# Shaping a helical minibinder against a bacterial alkaline phosphatase

A phenylalanine sits in a loop near the C-terminal end of this target, an aromatic landmark beside a run of strands where aliphatic and charged side chains mix. The protein is an alkaline phosphatase from an uncultured Gammaproteobacteria bacterium, and the sequence may cover only one domain of it.

Target: MSVDVIQTGDANDNQLMGDDADNIIRGLAGDDTITGNQGDDALSGGLGSDTFDYNSNNDGHDIITDFNLSEGDKLDISDLIDYQSGDNLADFVGIENIGNDSIVHIDLDGAGSGQSYVSITLFNTTLSFEDLSNANALIVL

Starting binder, 68 residues: QRRTAAEIAKKMLDKLRDNGFSDRVDRLLRQAEEQARQNPEQGQQRAMLQAFARALQAQDEQQRQQQA

The predicted pose of the binder on its target:
Amino acid sequence: MSVDVIQTGDANDNQLMGDDADNIIRGLAGDDTITGNQGDDALSGGLGSDTFDYNSNNDGHDIITDFNLSEGDKLDISDLIDYQSGDNLADFVGIENIGNDSIVHIDLDGAGSGQSYVSITLFNTTLSFEDLSNANALIVL
Amino acid sequence: QRRTAAEIAKKMLDKLRDNGFSDRVDRLLRQAEEQARQNPEQGQQRAMLQAFARALQAQDEQQRQQQA
């Protein structure tokens, strides 16, 4: 099923979903749920507490232009990784800071071997794994 | 090999241009290319990402003004 290359929400809480191509998705205001799906996507939550949902079909490198922990933004990777009791989340999620940006690397099987995974660039956002964990910004279950 | 953030940002700027936002995108792409000549690796990556973020912010401001 195809959608417009550029999707824009409104001031309400929106659920916005891309297709398998490269999409640009903007939530604007409200507490939005944004799913880019496959492809390399550019995502903006805007104002409010937004959730960027990554499901088991993801395989790409996204950019989130305005991720903001103090607004309660979250990454939902619960459908992407097979995280179980006793696992070490640091085996699934790594963060690399490059300049003023962060890249979140998600290793789908937790092996740390560089197998298939998702990369998410948080533009102009410098975060640590502890910052995400302390803010409960990673939804893993 | 994974694609860099700069490659993705450029692709997204091209999509904005092809979907009716060409005037601002052309200016931002030129600025990013000039910055890349001064700082080839990190300058291009940062310039492209910033150009894309500014293009999105300009659209949000335009839509807010139309609602007022």

Every structure and effect here is computed, judged at the modelled interface rather than measured. All replacements are in the binder, and each variant is built on and compared with the best design so far, the incumbent. The starting design has no reliably predicted binding mode.

## The N-terminus and position 59

R2F is predicted to bind about as well as the starting design. With either arginine or phenylalanine in this loop, the binder's placement remains uncertain, so there are no contacts to interpret.

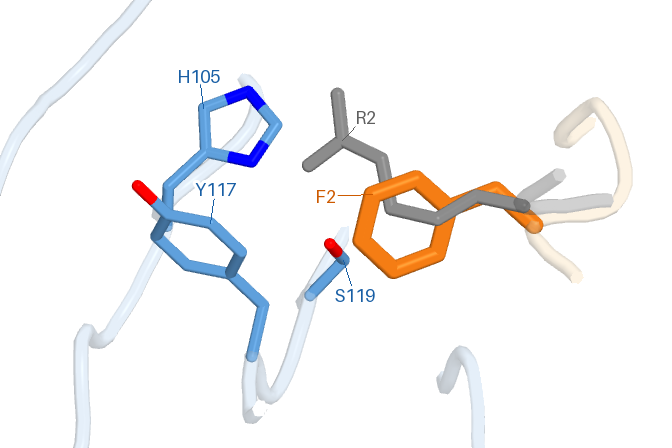
R2F near target H105, Y117 and S119, with the old side chain in gray, the new one in orange and target residues in blue. Dashes in these pictures mark polar contacts in a single prediction; the text follows the consensus of the predictions, so the two can differ.

Q59L is expected to be a stronger binder and becomes the incumbent. The complex now takes a defined arrangement, with L59 of helix 3 resting against target R26. Leucine favors a helix and can lie along an arginine's hydrocarbon stem, either of which may help.

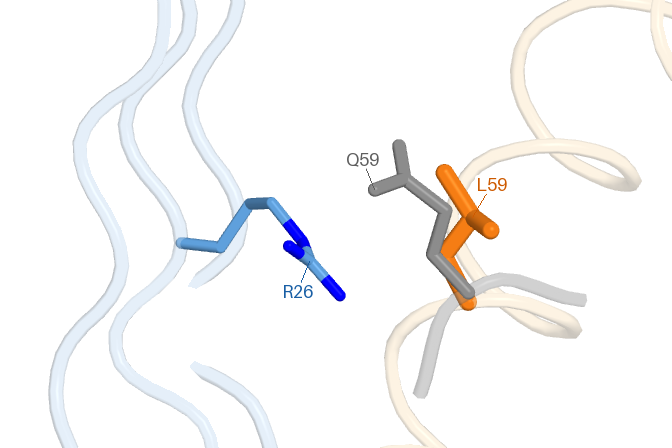
Q59L beside target R26.

A5P leaves predicted binding essentially unchanged. Alanine in helix 1 contacts target T121, and proline keeps that contact while reaching target H61. A helix's first turn often tolerates proline, which may be why it costs nothing. It is not kept.

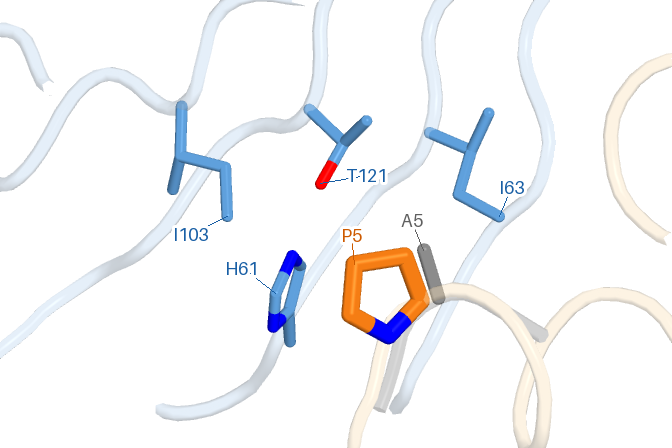
A5P with target H61, I63, I103 and T121.

With Q1S, the prediction again holds level. Neither terminal residue has a lasting contact with the target. Binder R3 gains target D40, while R2 leaves target Y117 and Q63 leaves target T8, to no net effect.

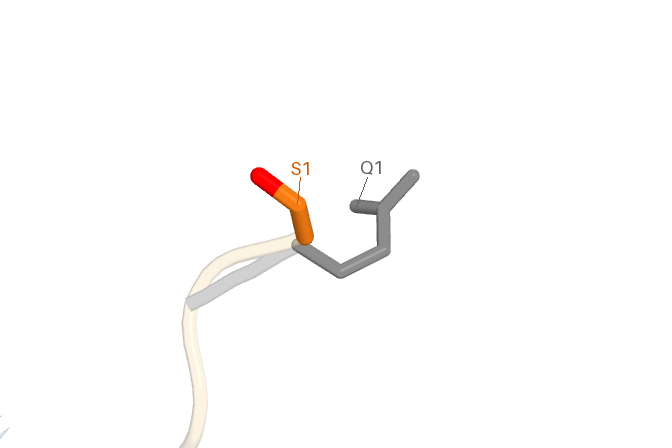
Q1S, with no target residue close enough to draw.

A5S is expected to bind much like the incumbent. Serine only grazes target H61, I63 and T121, and binder R2 loses target Y117. Position 5 seems indifferent among the compact residues tried, and alanine stays.

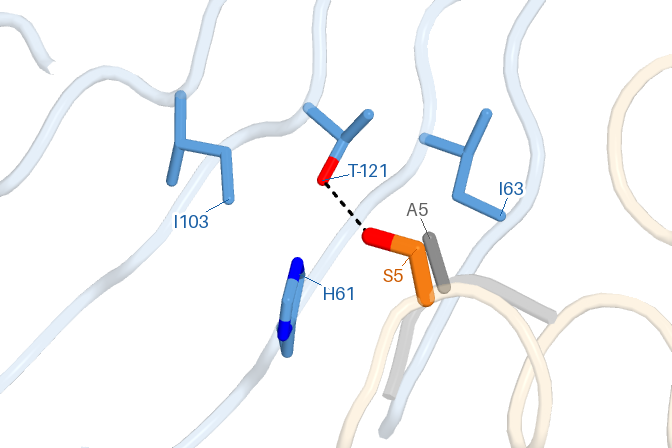
A5S with target H61, I63, I103 and T121.

R3K, at the start of helix 1, makes no appreciable difference to predicted binding. Lysine preserves both the salt bridge to target D40 and the backbone hydrogen bond to target H61, as one might expect when the charge is conserved. Arginine is retained.

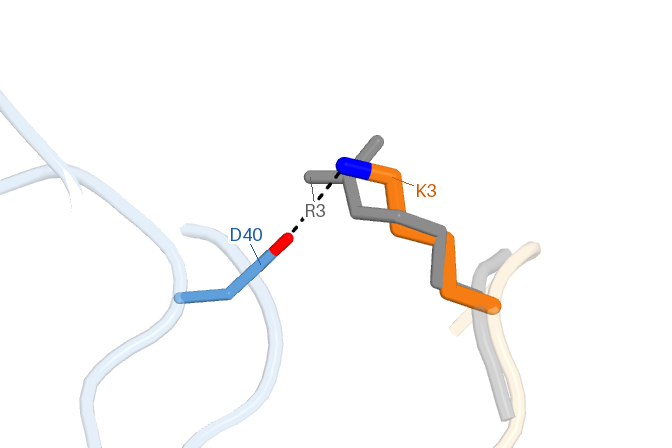
R3K beside target D40.

## The two ends of the binder

Q63E is predicted to bind better and is carried forward. This residue, late in helix 3, shifts from target T8 to target L28. Meanwhile binder A53 meets target T65, L56 meets target S44, and Q67 hydrogen-bonds to the backbone of target G9. Glutamate might suit the neighborhood of target R26, but no salt bridge appears, so a reseated helix is the likelier explanation.

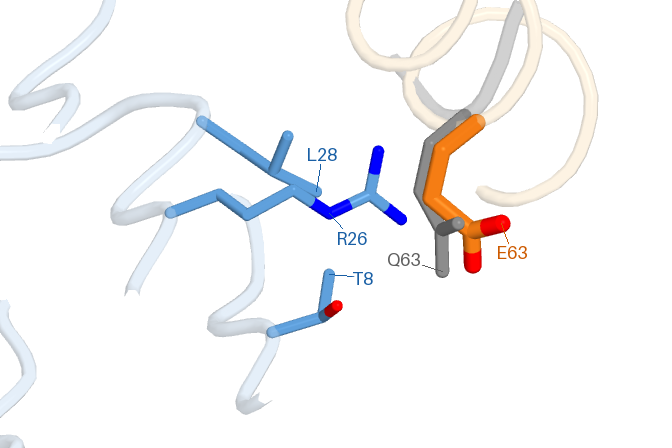
Q63E with target T8, R26 and L28.

The pair R2L/K10A gives what is expected to be a stronger binder, and both replacements enter the incumbent. R2 lay against target Y117, whereas L2 merely brushes target D59, G60 and S119. Position 10, in helix 1, makes no consistent contact either way. Binder R64 gains a hydrogen bond to the backbone of target L28, while R46 and L56 lose contacts. These shifts do not clearly explain the gain, and neither replacement can be credited alone.

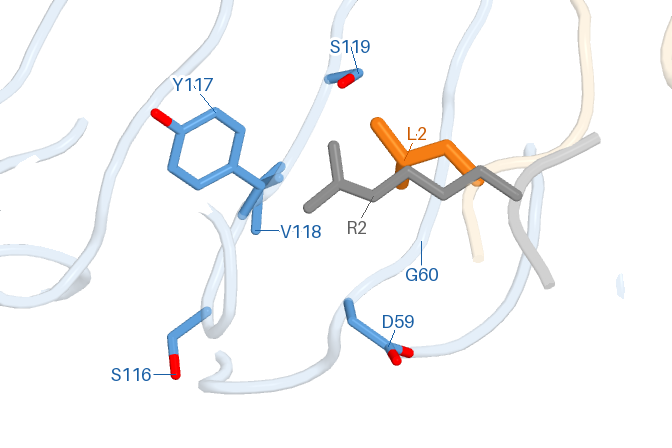
R2L with target D59, G60, Y117 and S119.

## Along the face of helix 3

R46H is predicted to bind worse. Arginine forms a salt bridge with target D101; histidine offers a hydrogen bond instead and leans on target F123. A shorter, mostly neutral side chain is probably a poor substitute beside that carboxylate. Farther along the helix, binder D60 and R64 also lose contacts.

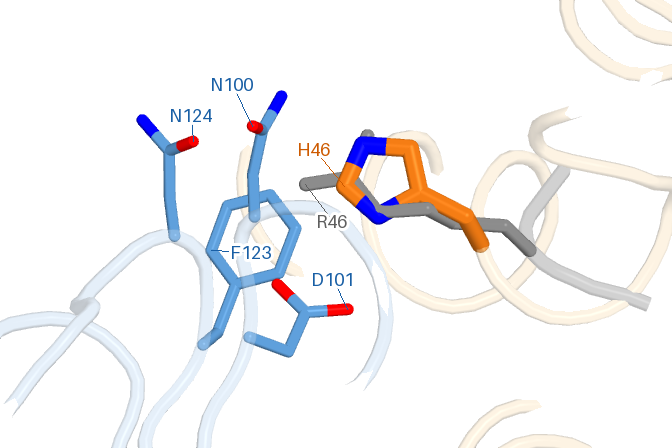
R46H with target N100, D101, F123 and N124.

A53R is expected to be a far weaker binder. Alanine fits against target T65 and F123, and arginine keeps only F123. Binder L49 also leaves target I63, and D60 loses its packing with target R26 and its hydrogen bond to target S44. This suggests that the helix lies too close here to admit a long, charged side chain.

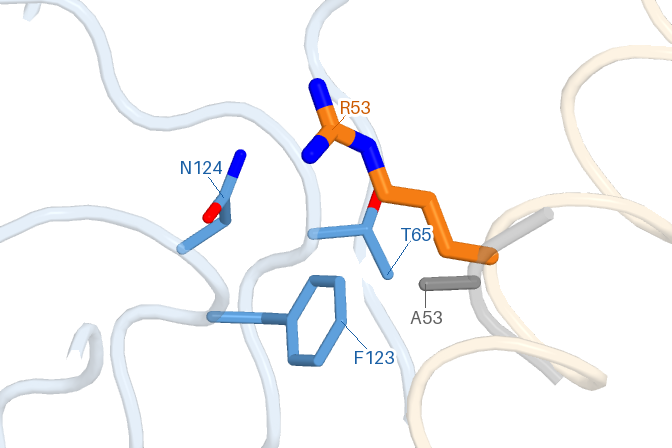
A53R with target T65, F123 and N124.

For F52Q, predicted binding is also much worse. The phenylalanine ring spans target I24, A42 and T65, whereas glutamine makes only glancing contact with target A42, I63 and T65. A flexible amide presumably cannot cover this largely nonpolar patch as a broad ring does.

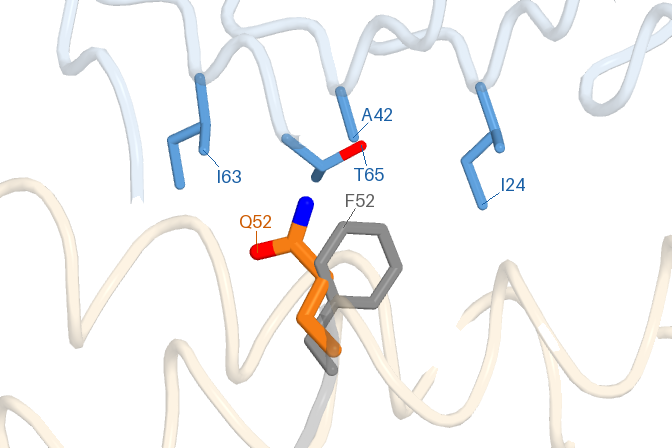
F52Q with target I24, A42, I63 and T65.

R64Q yields a binder expected to be weaker. Arginine lies against target L28 and L47 and hydrogen-bonds to the L28 backbone. Glutamine retains just a faint contact with target L47, and binder D60 loses its packing against target R26. Arginine's reach appears to fasten this end of the helix to the target's loops.

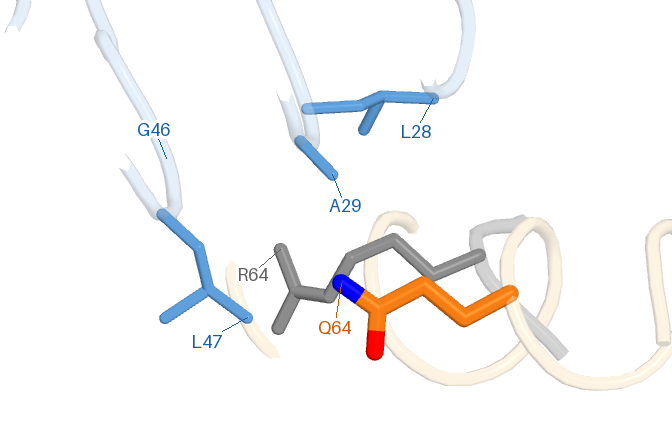
R64Q with target L28, A29, G46 and L47.

## Helix 1 and the surroundings of target R26

I8M is predicted to bind worse. Isoleucine in helix 1 sits against target D40, H61 and I63, and methionine extends this to target D41 and D62. The wider reach does not help, perhaps because it brings a flexible, nonpolar chain toward more acidic residues. Binder R3 also loses its salt bridge to target D40 and its backbone bond to target H61.

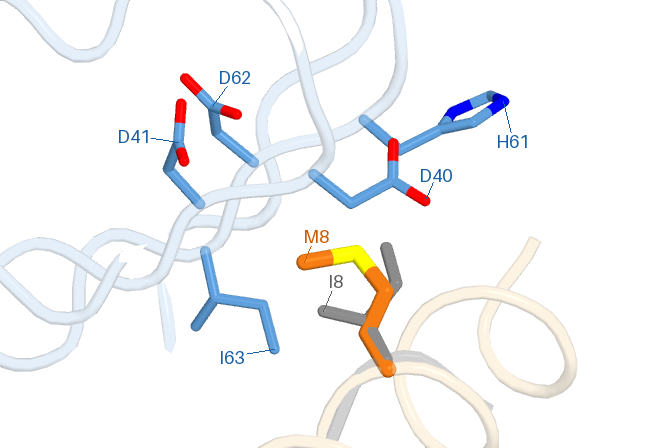
I8M with target D40, D41, H61, D62 and I63.

Together, M12L/D60Y are expected to make a much weaker binder. In helix 1, leucine keeps methionine's contacts with target I24 and A42 but trades target D41 for D22. In helix 3, aspartate had a salt bridge to target R26 and a hydrogen bond to target S44; tyrosine keeps only the contact with target L28. Losing those polar links is a plausible cause, but the two replacements cannot be separated.

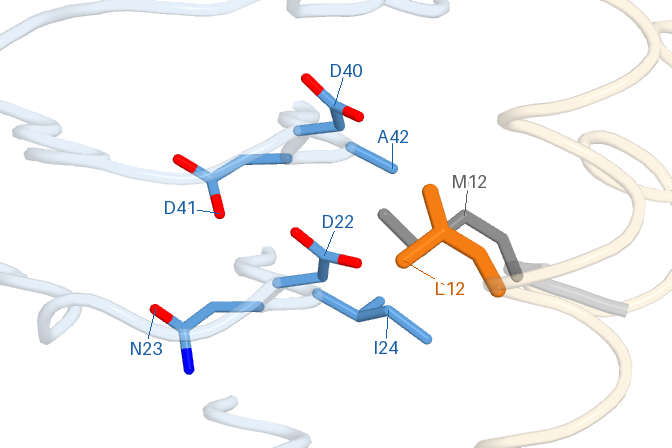
M12L with target D22, I24, D41 and A42.

L59F is predicted to bind far worse. In the incumbent, the backbone of L59 hydrogen-bonds to target R26. Phenylalanine lies against target I6 and R26 without that bond, and binder A53 loses target T65. Since leucine outperforms both glutamine and phenylalanine, the position seems to favor a moderately sized aliphatic residue; the ring may displace the helix.

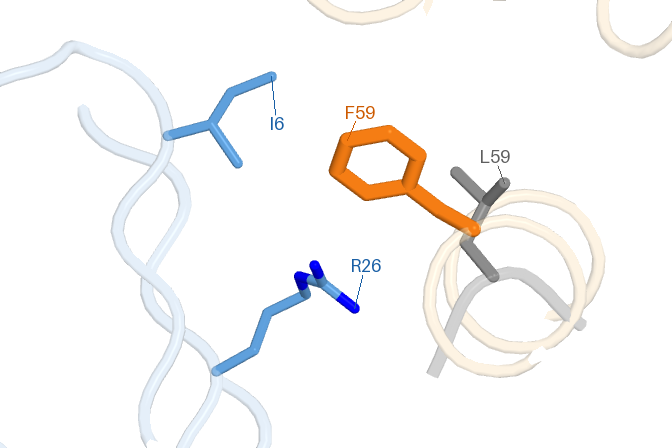
L59F with target I6 and R26.

I8Q is expected to be a weaker binder. Glutamine keeps isoleucine's neighbors and even adds hydrogen bonds to the backbone of target D40, D41 and H61. Those bonds may not repay the cost of stripping water from the amide. With methionine also disfavored, a compact, branched side chain seems the better fit.

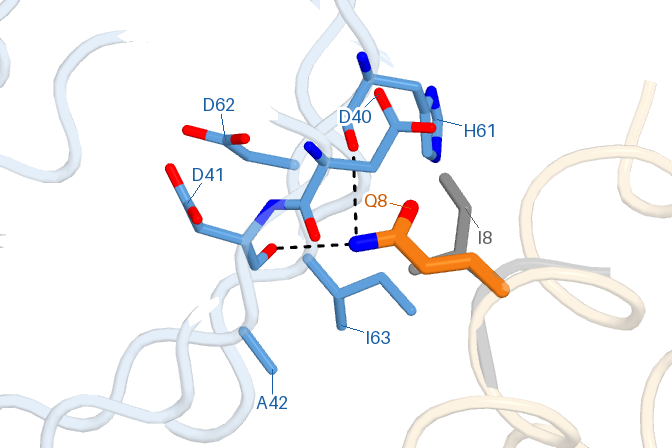
I8Q with target D40, D41, A42, H61, D62 and I63.

## Helix 2 and the neighbors of target F123

L28G, in the binder's helix 2, is predicted to bind better and becomes the incumbent. Neither residue holds a contact with the target. Binder L2 gains target I98, T4 gains target H61 and R46 packs against target D101, while R3 loses its polar links. Much the same shifts accompany I8Q, so they do not explain the improvement. Any effect is presumably indirect, through the binder's own fold.

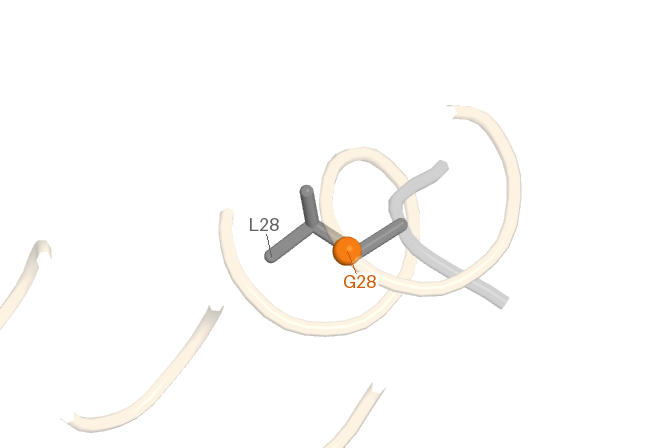
Binder L28G, with no target residue close enough to draw.

Predicted binding is worse with Q50L. Both glutamine and leucine at this helix 3 position contact target F123, so local contacts offer no explanation. The visible loss is distant: binder R64 gives up target L47 and its bond to the backbone of target L28.

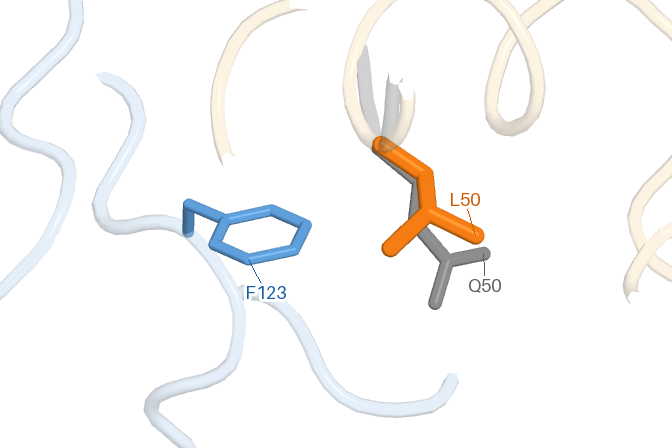
Q50L beside target F123.

L49Y is expected to be a far weaker binder. Leucine in helix 3 bridges target I63 and F123, while tyrosine keeps only F123. Binder Q50 loses target F123, and R46 loses its packing with target D101 and its hydrogen bond to target N124. A new salt bridge from binder E63 to target R26 does not compensate. The bulky phenol probably disturbs a close nonpolar fit.

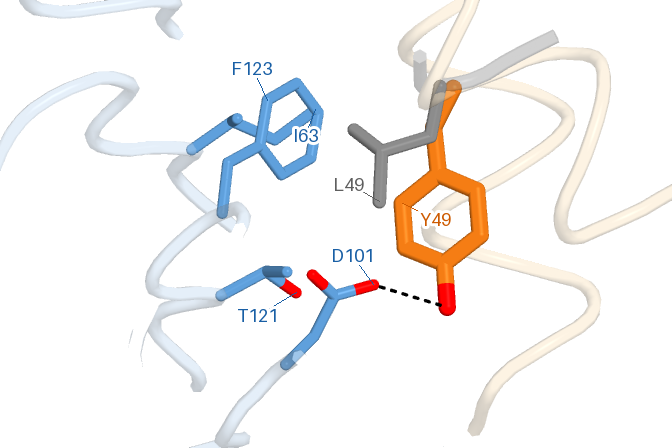
L49Y with target I63, D101, T121 and F123.

## The interface as a whole

The best design carries R2L/K10A/L28G/Q59L/Q63E. It has a confidently modelled interface and is predicted to bind far better than the starting design.

Final binder: QLRTAAEIAAKMLDKLRDNGFSDRVDRGLRQAEEQARQNPEQGQQRAMLQAFARALQALDEQERQQQA

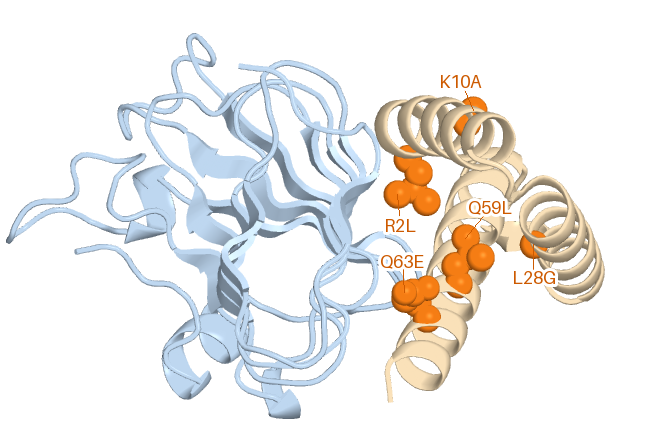
The final complex, with the target in pale blue, the binder in pale orange and side chains that differ from the start as orange spheres.

The predictions favor a close-fitting nonpolar center on helix 3: an aromatic ring at binder position 52 over target I24, A42 and T65, leucine at 49 between target I63 and F123, and a small residue at 53. Leucine suits 59, beside target R26, and isoleucine suits 8 in helix 1.

Around that center, they favor long basic side chains, with binder R46 reaching target D101 and R64 reaching the backbone of target L28. Glutamate is preferred to glutamine at 63, and glutamine to leucine at 50. Binder D60 pairs with target R26, though it is never varied alone. Binder K11 pairs with target D22 and D40 but is untested. Positions 1, 3 and 5 tolerate the replacements tried.

The changes to avoid are added bulk at 49, 53 or 59, a polar residue in place of F52, shorter neutral residues at 46 or 64, and long flexible chains at 8, even when they touch more of the target.